# Refining a minibinder against an MmcQ/YjbR family protein

The starting design is a helical minibinder of 75 residues, modelled against an MmcQ/YjbR family DNA-binding protein from Bifidobacterium.

Target sequence: MTTMSDTSATMYDQANDYISERYGVQPEHLWQEYPEYDVFRHPSRDGKGKWFAFLANAAYEQIGEKANNPNEETFVAVVKVDPELINELSTQPGYARGYHMNKEHWLTVLLDGSVSFTDVCKHIDSSLQLTSD

Starting binder sequence: SKEAKKAVKKFVKKHLKEIKEDPDYANVMLHIVFPGIDPEETLKEISKMSEKEAEKLVMKYAKKNGIPKFMMLLQ

Here is the predicted structure of the unmutated complex.
């Protein structure tokens, strides 16, 4: 049985609201079996904008983090970062290698309170800028 | 089996172009459909493949991970 903290569920909703309100984009749900996998793309006329954020639920063990039990999960925000910073950032508390994403370019930010929401938003904003063309 | 082969062809036809053109989509898709595979190596191989070559690879992974599970994920 999976477990998810109230803090994580709240931060997931807050991140969704932040992205939608600030950037005017809605999440895409590309897989029926994963309704909480939210894909955010840059707006474009053909619907083919680059991804700048991917929100998902993940087991702590799957992202290489300490867990009290194997069923413990958290929501995460997966965002693009400068590849020169990945090794440094991914070892810090609240950060992990990109979940389901290219690990040289994407960073996982835990939405469990270990990273402030202000910093989560800064990472989302930076990812939007890095993926702009 | 005939059903699995048909499903693999449909999957490749639907997704191969997107896998080649959208590496972010491809990474998530490959992690979901083929758990336990290194998606970065698979992406390098697929990006160079024809549809027929990709069908062979996808069938190989579908057999490895279980045909019924693969069929369920196709929506």

The binder lays its second helix across an aromatic site built largely from loops. There its Asp24, Tyr25, Val28 and Ile32 meet a surface that includes target Trp31, Tyr34, Tyr37, Trp51, Phe54 and Trp106. Just before the helix, binder Asp22 pairs with target Arg41.

Every structure and effect described here is computed, and none has been confirmed by experiment. Mutations are always in the binder, and each new design is built from and compared with the best design so far.

## 1. Glu40→Asp

Binder Glu40, in helix 3, hydrogen-bonds to the backbone of target Lys103. For binding to the target, Glu40→Asp is predicted to be detrimental. Asp40 loses that bond and only grazes target Asn102. Aspartate has the same charge but is one carbon shorter, so it probably lacks the reach in this pose.

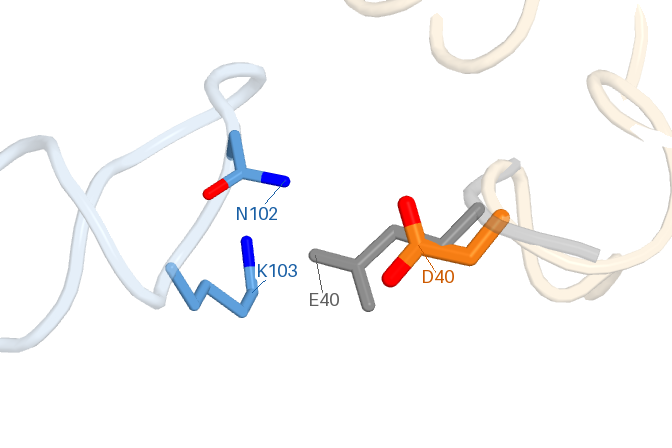
Glu40→Asp, with the old side chain in gray, the new one in orange, and target Asn102 and Lys103 in blue. These views use one predicted model apiece and draw its polar contacts as dashes; the text counts only contacts that most of the models share.

## 2. Asn27→Ser + Val28→Lys

Binder Asn27 rests on target Met101, while Val28 nestles among target Trp31, Tyr37, Trp51, Phase54 and His100. Introducing these mutations is expected to lower binding sharply. The binder can no longer be placed reliably. Burying a charged lysine among those rings is a plausible cause, though the serine may contribute.

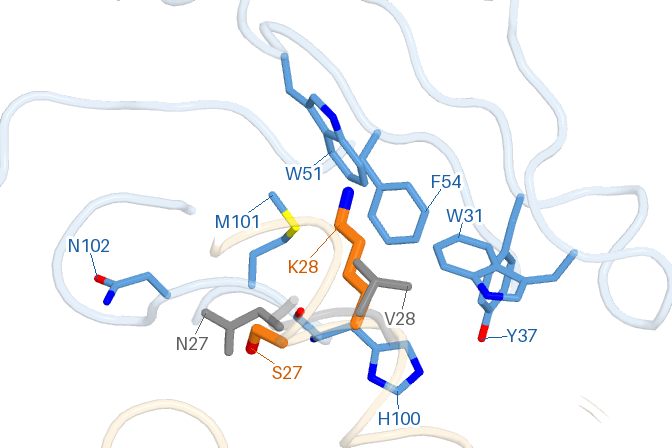
Asn27→Ser + Val28→Lys, overlaid near target Trp31, Tyr37, Trp51, Phe54, His100 and Met101.

## 3. Tyr25→Ile + Glu40→Tyr

Binder Tyr25 lies against target Leu30 and Trp31, and Glu40 bonds to the backbone of target Lys103. Following these mutations, the modelled complex is far less stable. Its geometry is uncertain. Isoleucine lacks the flat face of tyrosine, and the new tyrosine puts a bulky ring where an acid was; either could spoil the fit.

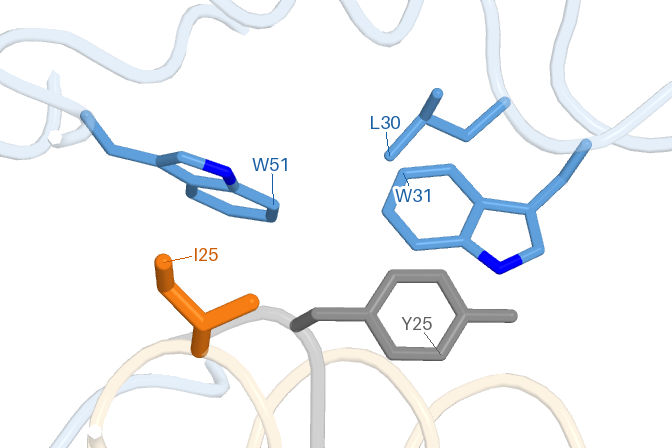
Tyr25→Ile beside target Leu30, Trp31 and Trp51.

## 4. Met29→Arg + Ile32→Val

Binder Met29 and Ile32 both touch target Trp31, and Ile32 also meets target Tyr34 and Tyr37. For predicted binding, this pair is strongly detrimental. No dependable arrangement emerges. Adding a charge and removing a methyl group may together erode the nonpolar cover over these rings.

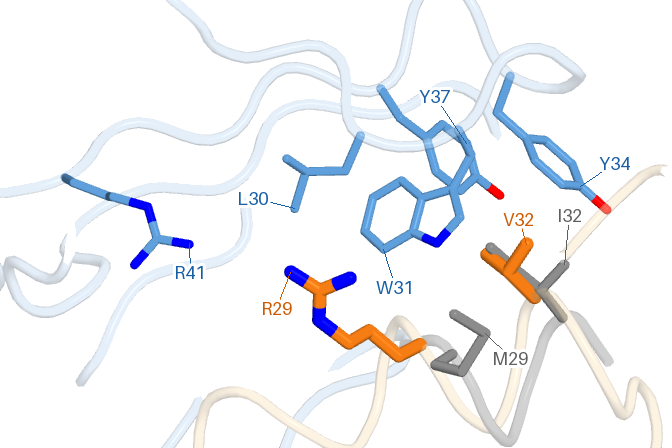
Met29→Arg + Ile32→Val near target Trp31, Tyr34, Tyr37 and Arg41.

## 5. Met29→Phe + Met72→Lys

Binder Met29 leans on target Trp31, while Met72, in helix 5, just brushes target Glu33. Introducing the pair lowers predicted binding. The new contacts cannot be trusted. A ring beside tryptophan and a lysine near glutamate sound compatible, but favorable chemistry also needs suitable geometry, which may be missing here.

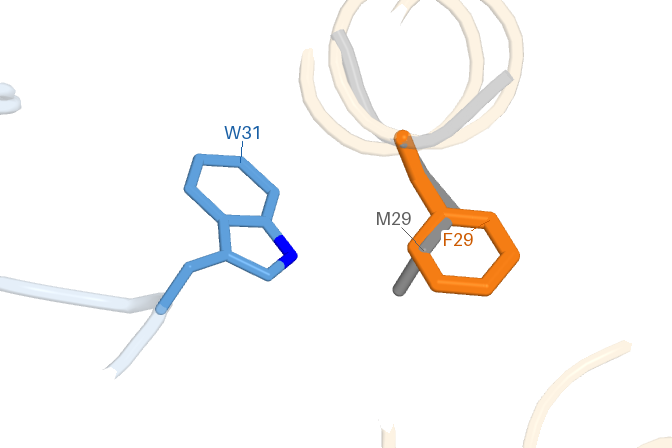
Met29→Phe beside target Trp31.

## 6. Asp24→Gln + Gln75→Asn

Binder Asp24 fits against target Trp51, Met101 and Trp106, hydrogen-bonding to the last. The binder's terminal Gln75 bonds to the backbone of target Leu30. Following these mutations, the complex is predicted to be much less stable, with no well-defined pose. Both change the length of a hydrogen-bonding side chain, which could misalign it with its partner.

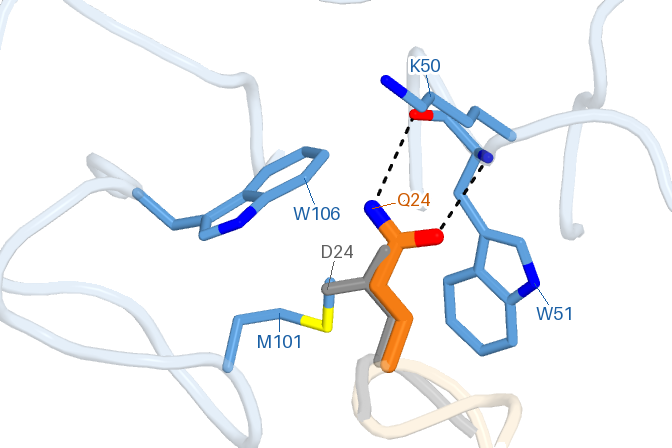
Asp24→Gln among target Lys50, Trp51, Met101 and Trp106.

## 7. Asn27→Lys + His31→Lys

Binder Asn27 and His31, one helical turn apart, contact target Met101 and His100 respectively. The two lysines are computed to be highly detrimental to binding. Where they settle is unclear, but two added positive charges may be unwelcome beside the target loop that carries Lys103.

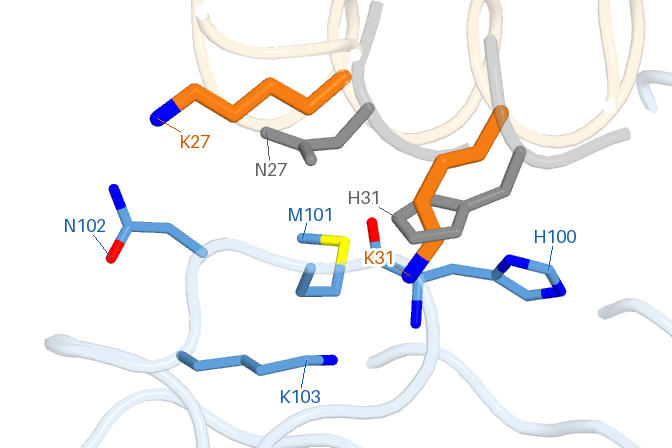
Asn27→Lys + His31→Lys along target His100, Met101, Asn102 and Lys103.

## 8. Ile32→Met + Glu40→Asp

Binder Ile32 sits against target Trp31, Tyr34 and Tyr37, and Glu40 reaches the backbone of target Lys103. Introducing both mutations is expected to lower binding. The binder's placement becomes doubtful. Glu40→Asp alone is already unfavorable in this background, so the result says little about methionine.

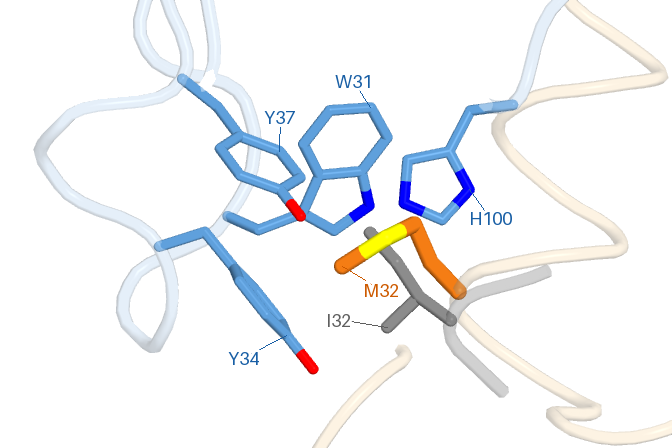
Ile32→Met near target Trp31, Tyr34, Tyr37 and His100.

## 9. Asp24→Ser + His31→Lys

Binder Asp24 bonds to target Trp106, and His31 lies against target His100. After these mutations, the computed complex is far less stable. It offers no reliable contacts to inspect. Serine may be too small to stand in for aspartate, and lysine cannot reproduce a contact between two rings.

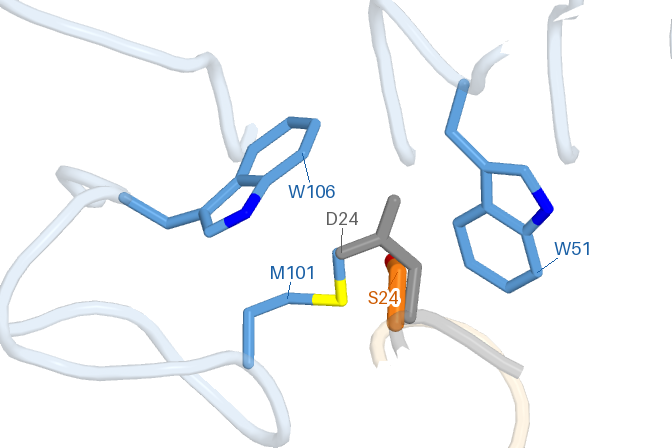
Asp24→Ser, overlaid near target Trp51, Met101 and Trp106.

## 10. Asp24→Ser + Met72→Leu

Binder Asp24 is tucked against target Trp51, Met101 and Trp106, whereas Met72 hardly reaches target Glu33. For binding, the combination is predicted to be very detrimental, and the pose is unresolved. Two poor designs now share Ser24, which casts suspicion on it without isolating its effect.

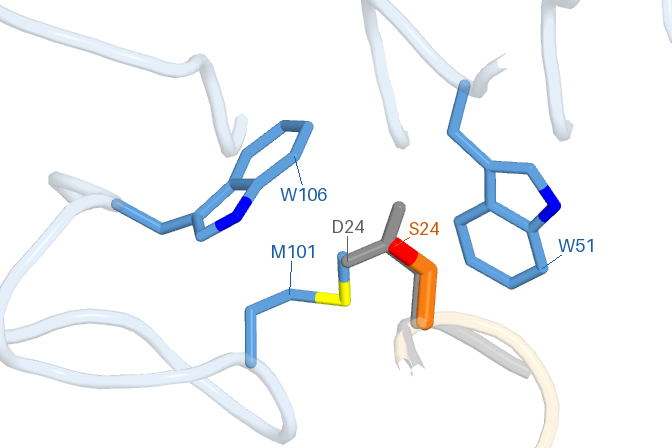
Asp24→Ser beside target Trp51, Met101 and Trp106.

## 11. Asp22→Phe + Gln75→Met

Binder Asp22 forms a salt bridge with target Arg41 and a hydrogen bond to target Trp51. Binder Gln75 bonds to the backbone of target Leu30. Introducing these mutations greatly lowers modelled binding. The binder finds no convincing position, perhaps because nonpolar side chains cannot supply the directional bonds that help orient it.

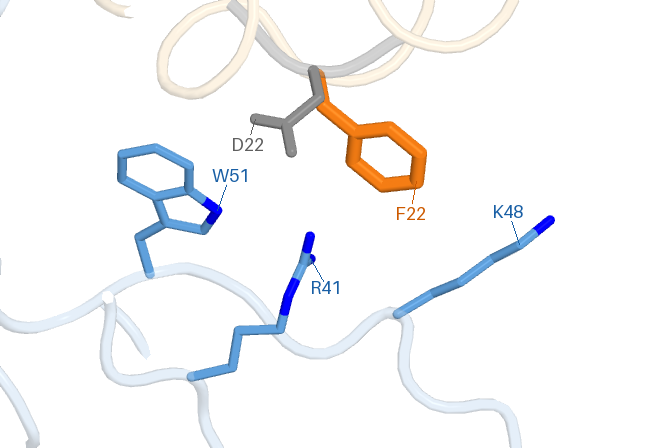
Asp22→Phe near target Arg41, Lys48 and Trp51.

## 12. Ile19→Leu + Leu73→Lys

Binder Ile19, in helix 1, has no lasting contact with the target, and Leu73 only skims target Glu33. Following these mutations, the complex is predicted to be more stable, and both are carried forward.

Leu19 still makes no consistent contact, and Lys73 touches target Glu33 only lightly. Opposite charges attract even at a distance, which may help, but leucine could also be adjusting the binder's own packing.

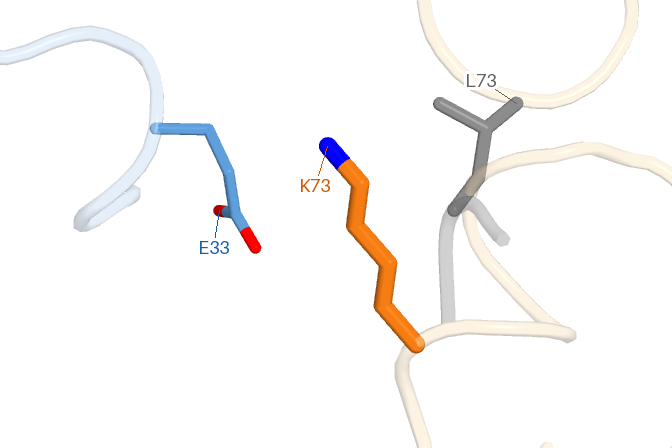
Leu73→Lys, overlaid beside target Glu33.

## 13. Glu40→Asp

In the new best design so far, binder Glu40 lies close to the like charge of target Glu104. For predicted binding, shortening it to aspartate is detrimental, so glutamate stays. Asp40 hydrogen-bonds to target Asn102. Trading a repulsion for a bond looks helpful, so these contacts do not explain the result.

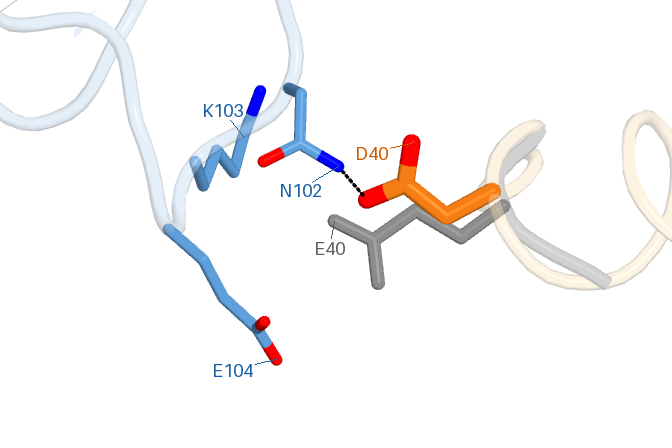
Glu40→Asp beside target Asn102, Lys103 and Glu104.

## 14. Asn65→Met

Binder Asn65, in helix 4, makes no persistent contact with the target. Introducing methionine is expected to lower binding. Met65 does not engage the target either, so the cause may lie within the binder's own fold.

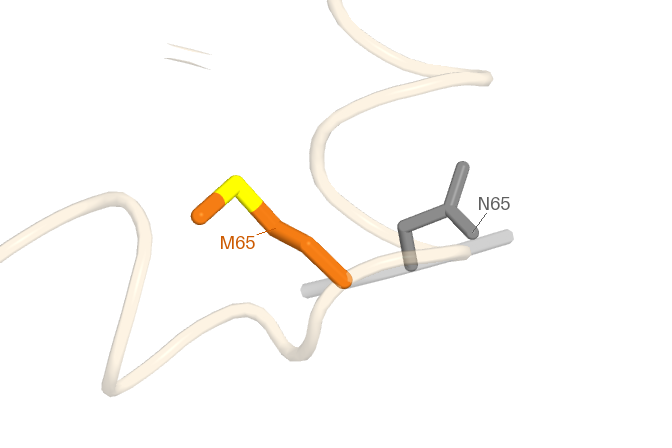
Asn65→Met, with no target residue near enough to draw.

## 15. Asp24→Gln + Phe70→Asn

Binder Asp24 rests on target Trp51 and Met101, while Phe70 grazes target Trp31 and Glu33. Following these mutations, the modelled complex is much less stable, and its arrangement is uncertain. Glutamine may fit poorly at position 24, as design 6 also suggests, though losing the Phe70 ring could matter too.

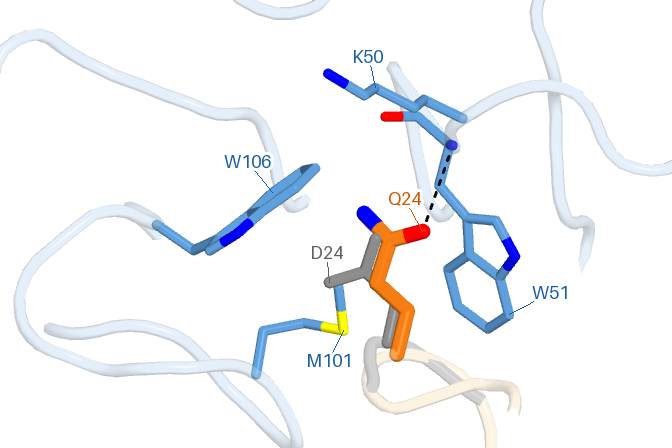
Asp24→Gln near target Lys50, Trp51, Met101 and Trp106.

## 16. His15→Leu + Gly36→Thr

Neither binder His15, in helix 1, nor Gly36, in the loop after helix 2, touches the target consistently. For binding, the pair is predicted to be beneficial, and both mutations join the best design so far.

The new side chains also lack regular target contacts, but those of helix 2 change. Binder Tyr25 gains a hydrogen bond to target Trp31, His31 gains one to target His100, and Asn27 gains one to that histidine's backbone. In exchange, binder Asn27 leaves target Met101, and Val28 loses its contact with target Tyr37 and its backbone bond to target His100. One or both mutations may act indirectly by reseating the helix, for example through a stiffer loop once glycine is replaced.

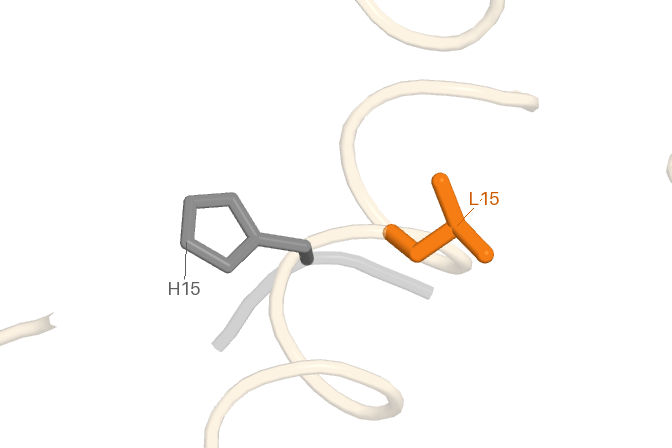
His15→Leu in overlay, with no target residue near enough to draw.

## 17. Asp24→Gly

Binder Asp24 lies against target Trp51 and Met101. Introducing glycine lowers predicted binding severely. Gly24 scarcely reaches either residue. Binder Asn27 also loses its bond to target His100, and Ile32 parts from target Trp31. New contacts from binder Val28 to target Tyr37 and from binder Glu40 to target Asn102 do not compensate. Glycine probably leaves a gap and loosens the helix.

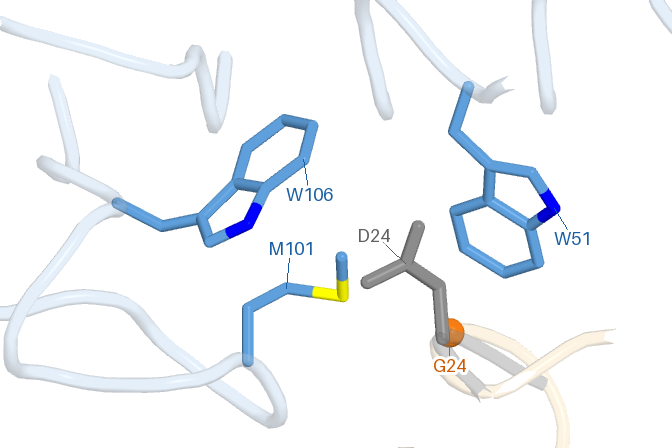
Asp24→Gly beside target Trp51, Met101 and Trp106.

## 18. Asp24→Asn + Glu40→Arg

Binder Asp24 contacts target Trp51 and Met101. Binder Glu40 now rests on target Asn102 and holds target Lys103 through a salt bridge and a bond to its backbone. Following these mutations, the complex is computed to be far less stable.

Asn24 keeps the same neighbors, Arg40 switches to a salt bridge with target Glu104, and binder Ile32 loses target Trp31. The new ion pair apparently cannot make up for what is lost, although the two mutations' effects cannot be separated.

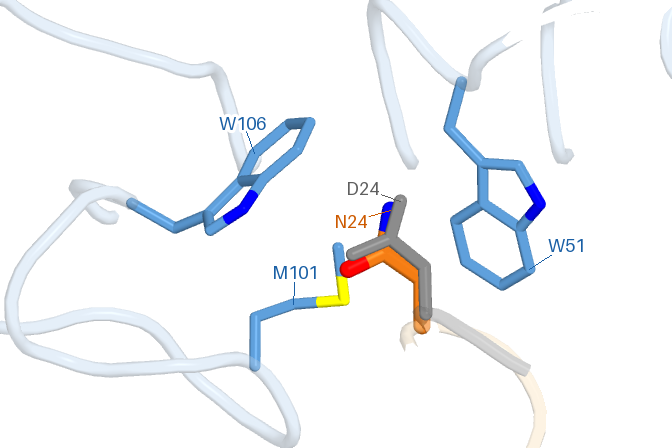
Asp24→Asn beside target Trp51, Met101 and Trp106.

## 19. Glu40→Asp

Binder Glu40 again starts against target Asn102, bonded to both the backbone and the charged tip of target Lys103. For binding, Glu40→Asp is predicted to be beneficial here, and it is kept.

Asp40 retains all these interactions. Binder Asp24 regains its packing and hydrogen bond with target Trp106, and Asn27 returns to target Met101, while Tyr25 loses its hydrogen bond to target Trp31. The same mutation is unfavorable in designs 1 and 13, where Asp40 does not engage target Lys103. The mutations from design 16 may have brought that partner within reach of a shorter acid.

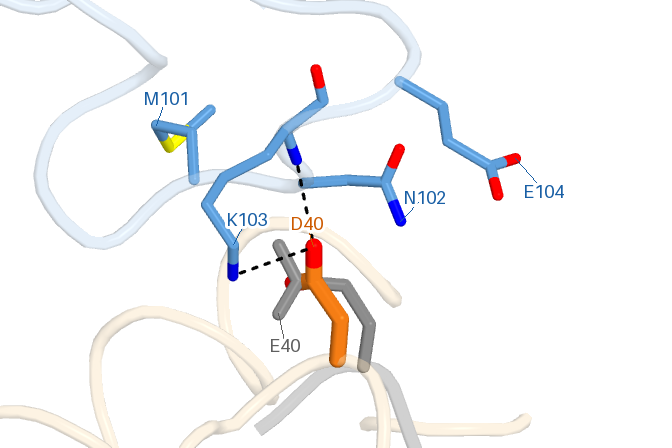
Glu40→Asp near target Met101, Asn102, Lys103 and Glu104.

## The resulting design

The best design overall is design 19, carrying His15→Leu + Ile19→Leu + Gly36→Thr + Glu40→Asp + Leu73→Lys. Its predicted binding is far better than that of the starting design, and its interface is modelled with confidence.

Final binder sequence: SKEAKKAVKKFVKKLLKELKEDPDYANVMLHIVFPTIDPDETLKEISKMSEKEAEKLVMKYAKKNGIPKFMMKLQ

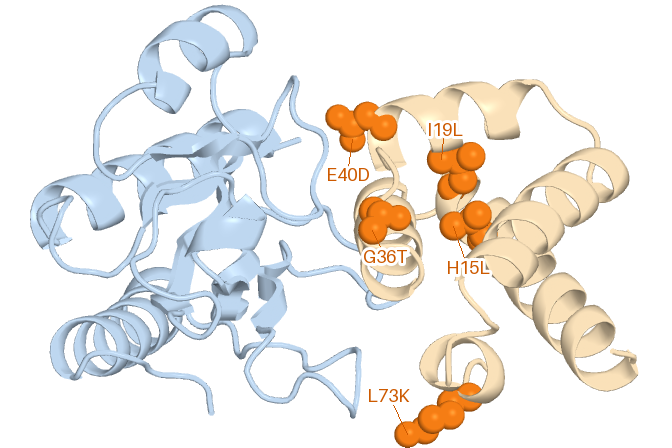
The final complex, with the target in pale blue, the binder in pale orange and the mutated side chains as orange spheres.

## What this target wants from a binder

The predictions favor keeping the contact face of helix 2. Binder Tyr25 supplies a ring against target Leu30, Trp31 and Trp51, while Val28 and Ile32 supply branched nonpolar side chains for the aromatic site. Binder Asn27 and His31 add hydrogen bonds to target His100. At binder position 24, aspartate is favored beside target Trp51, Met101 and Trp106: every design replacing it fares far worse, although only glycine is tested alone.

Around this center, the favored design matches charges. Binder Glu18 pairs with target Lys48, Asp22 with target Arg41, Asp38 and Asp40 with target Lys103, and Lys73 with target Glu33, where binder Phe70 also packs. Position 40 appears to suit an acid whose best length depends on the rest of the binder, including residues outside the interface.

The predictions disfavor designs that put lysine or arginine on the contact face of helix 2, or that remove the acids at binder positions 22, 24 or 40. Most of that evidence comes from paired mutations, so it is firmer as a pattern than for any single residue.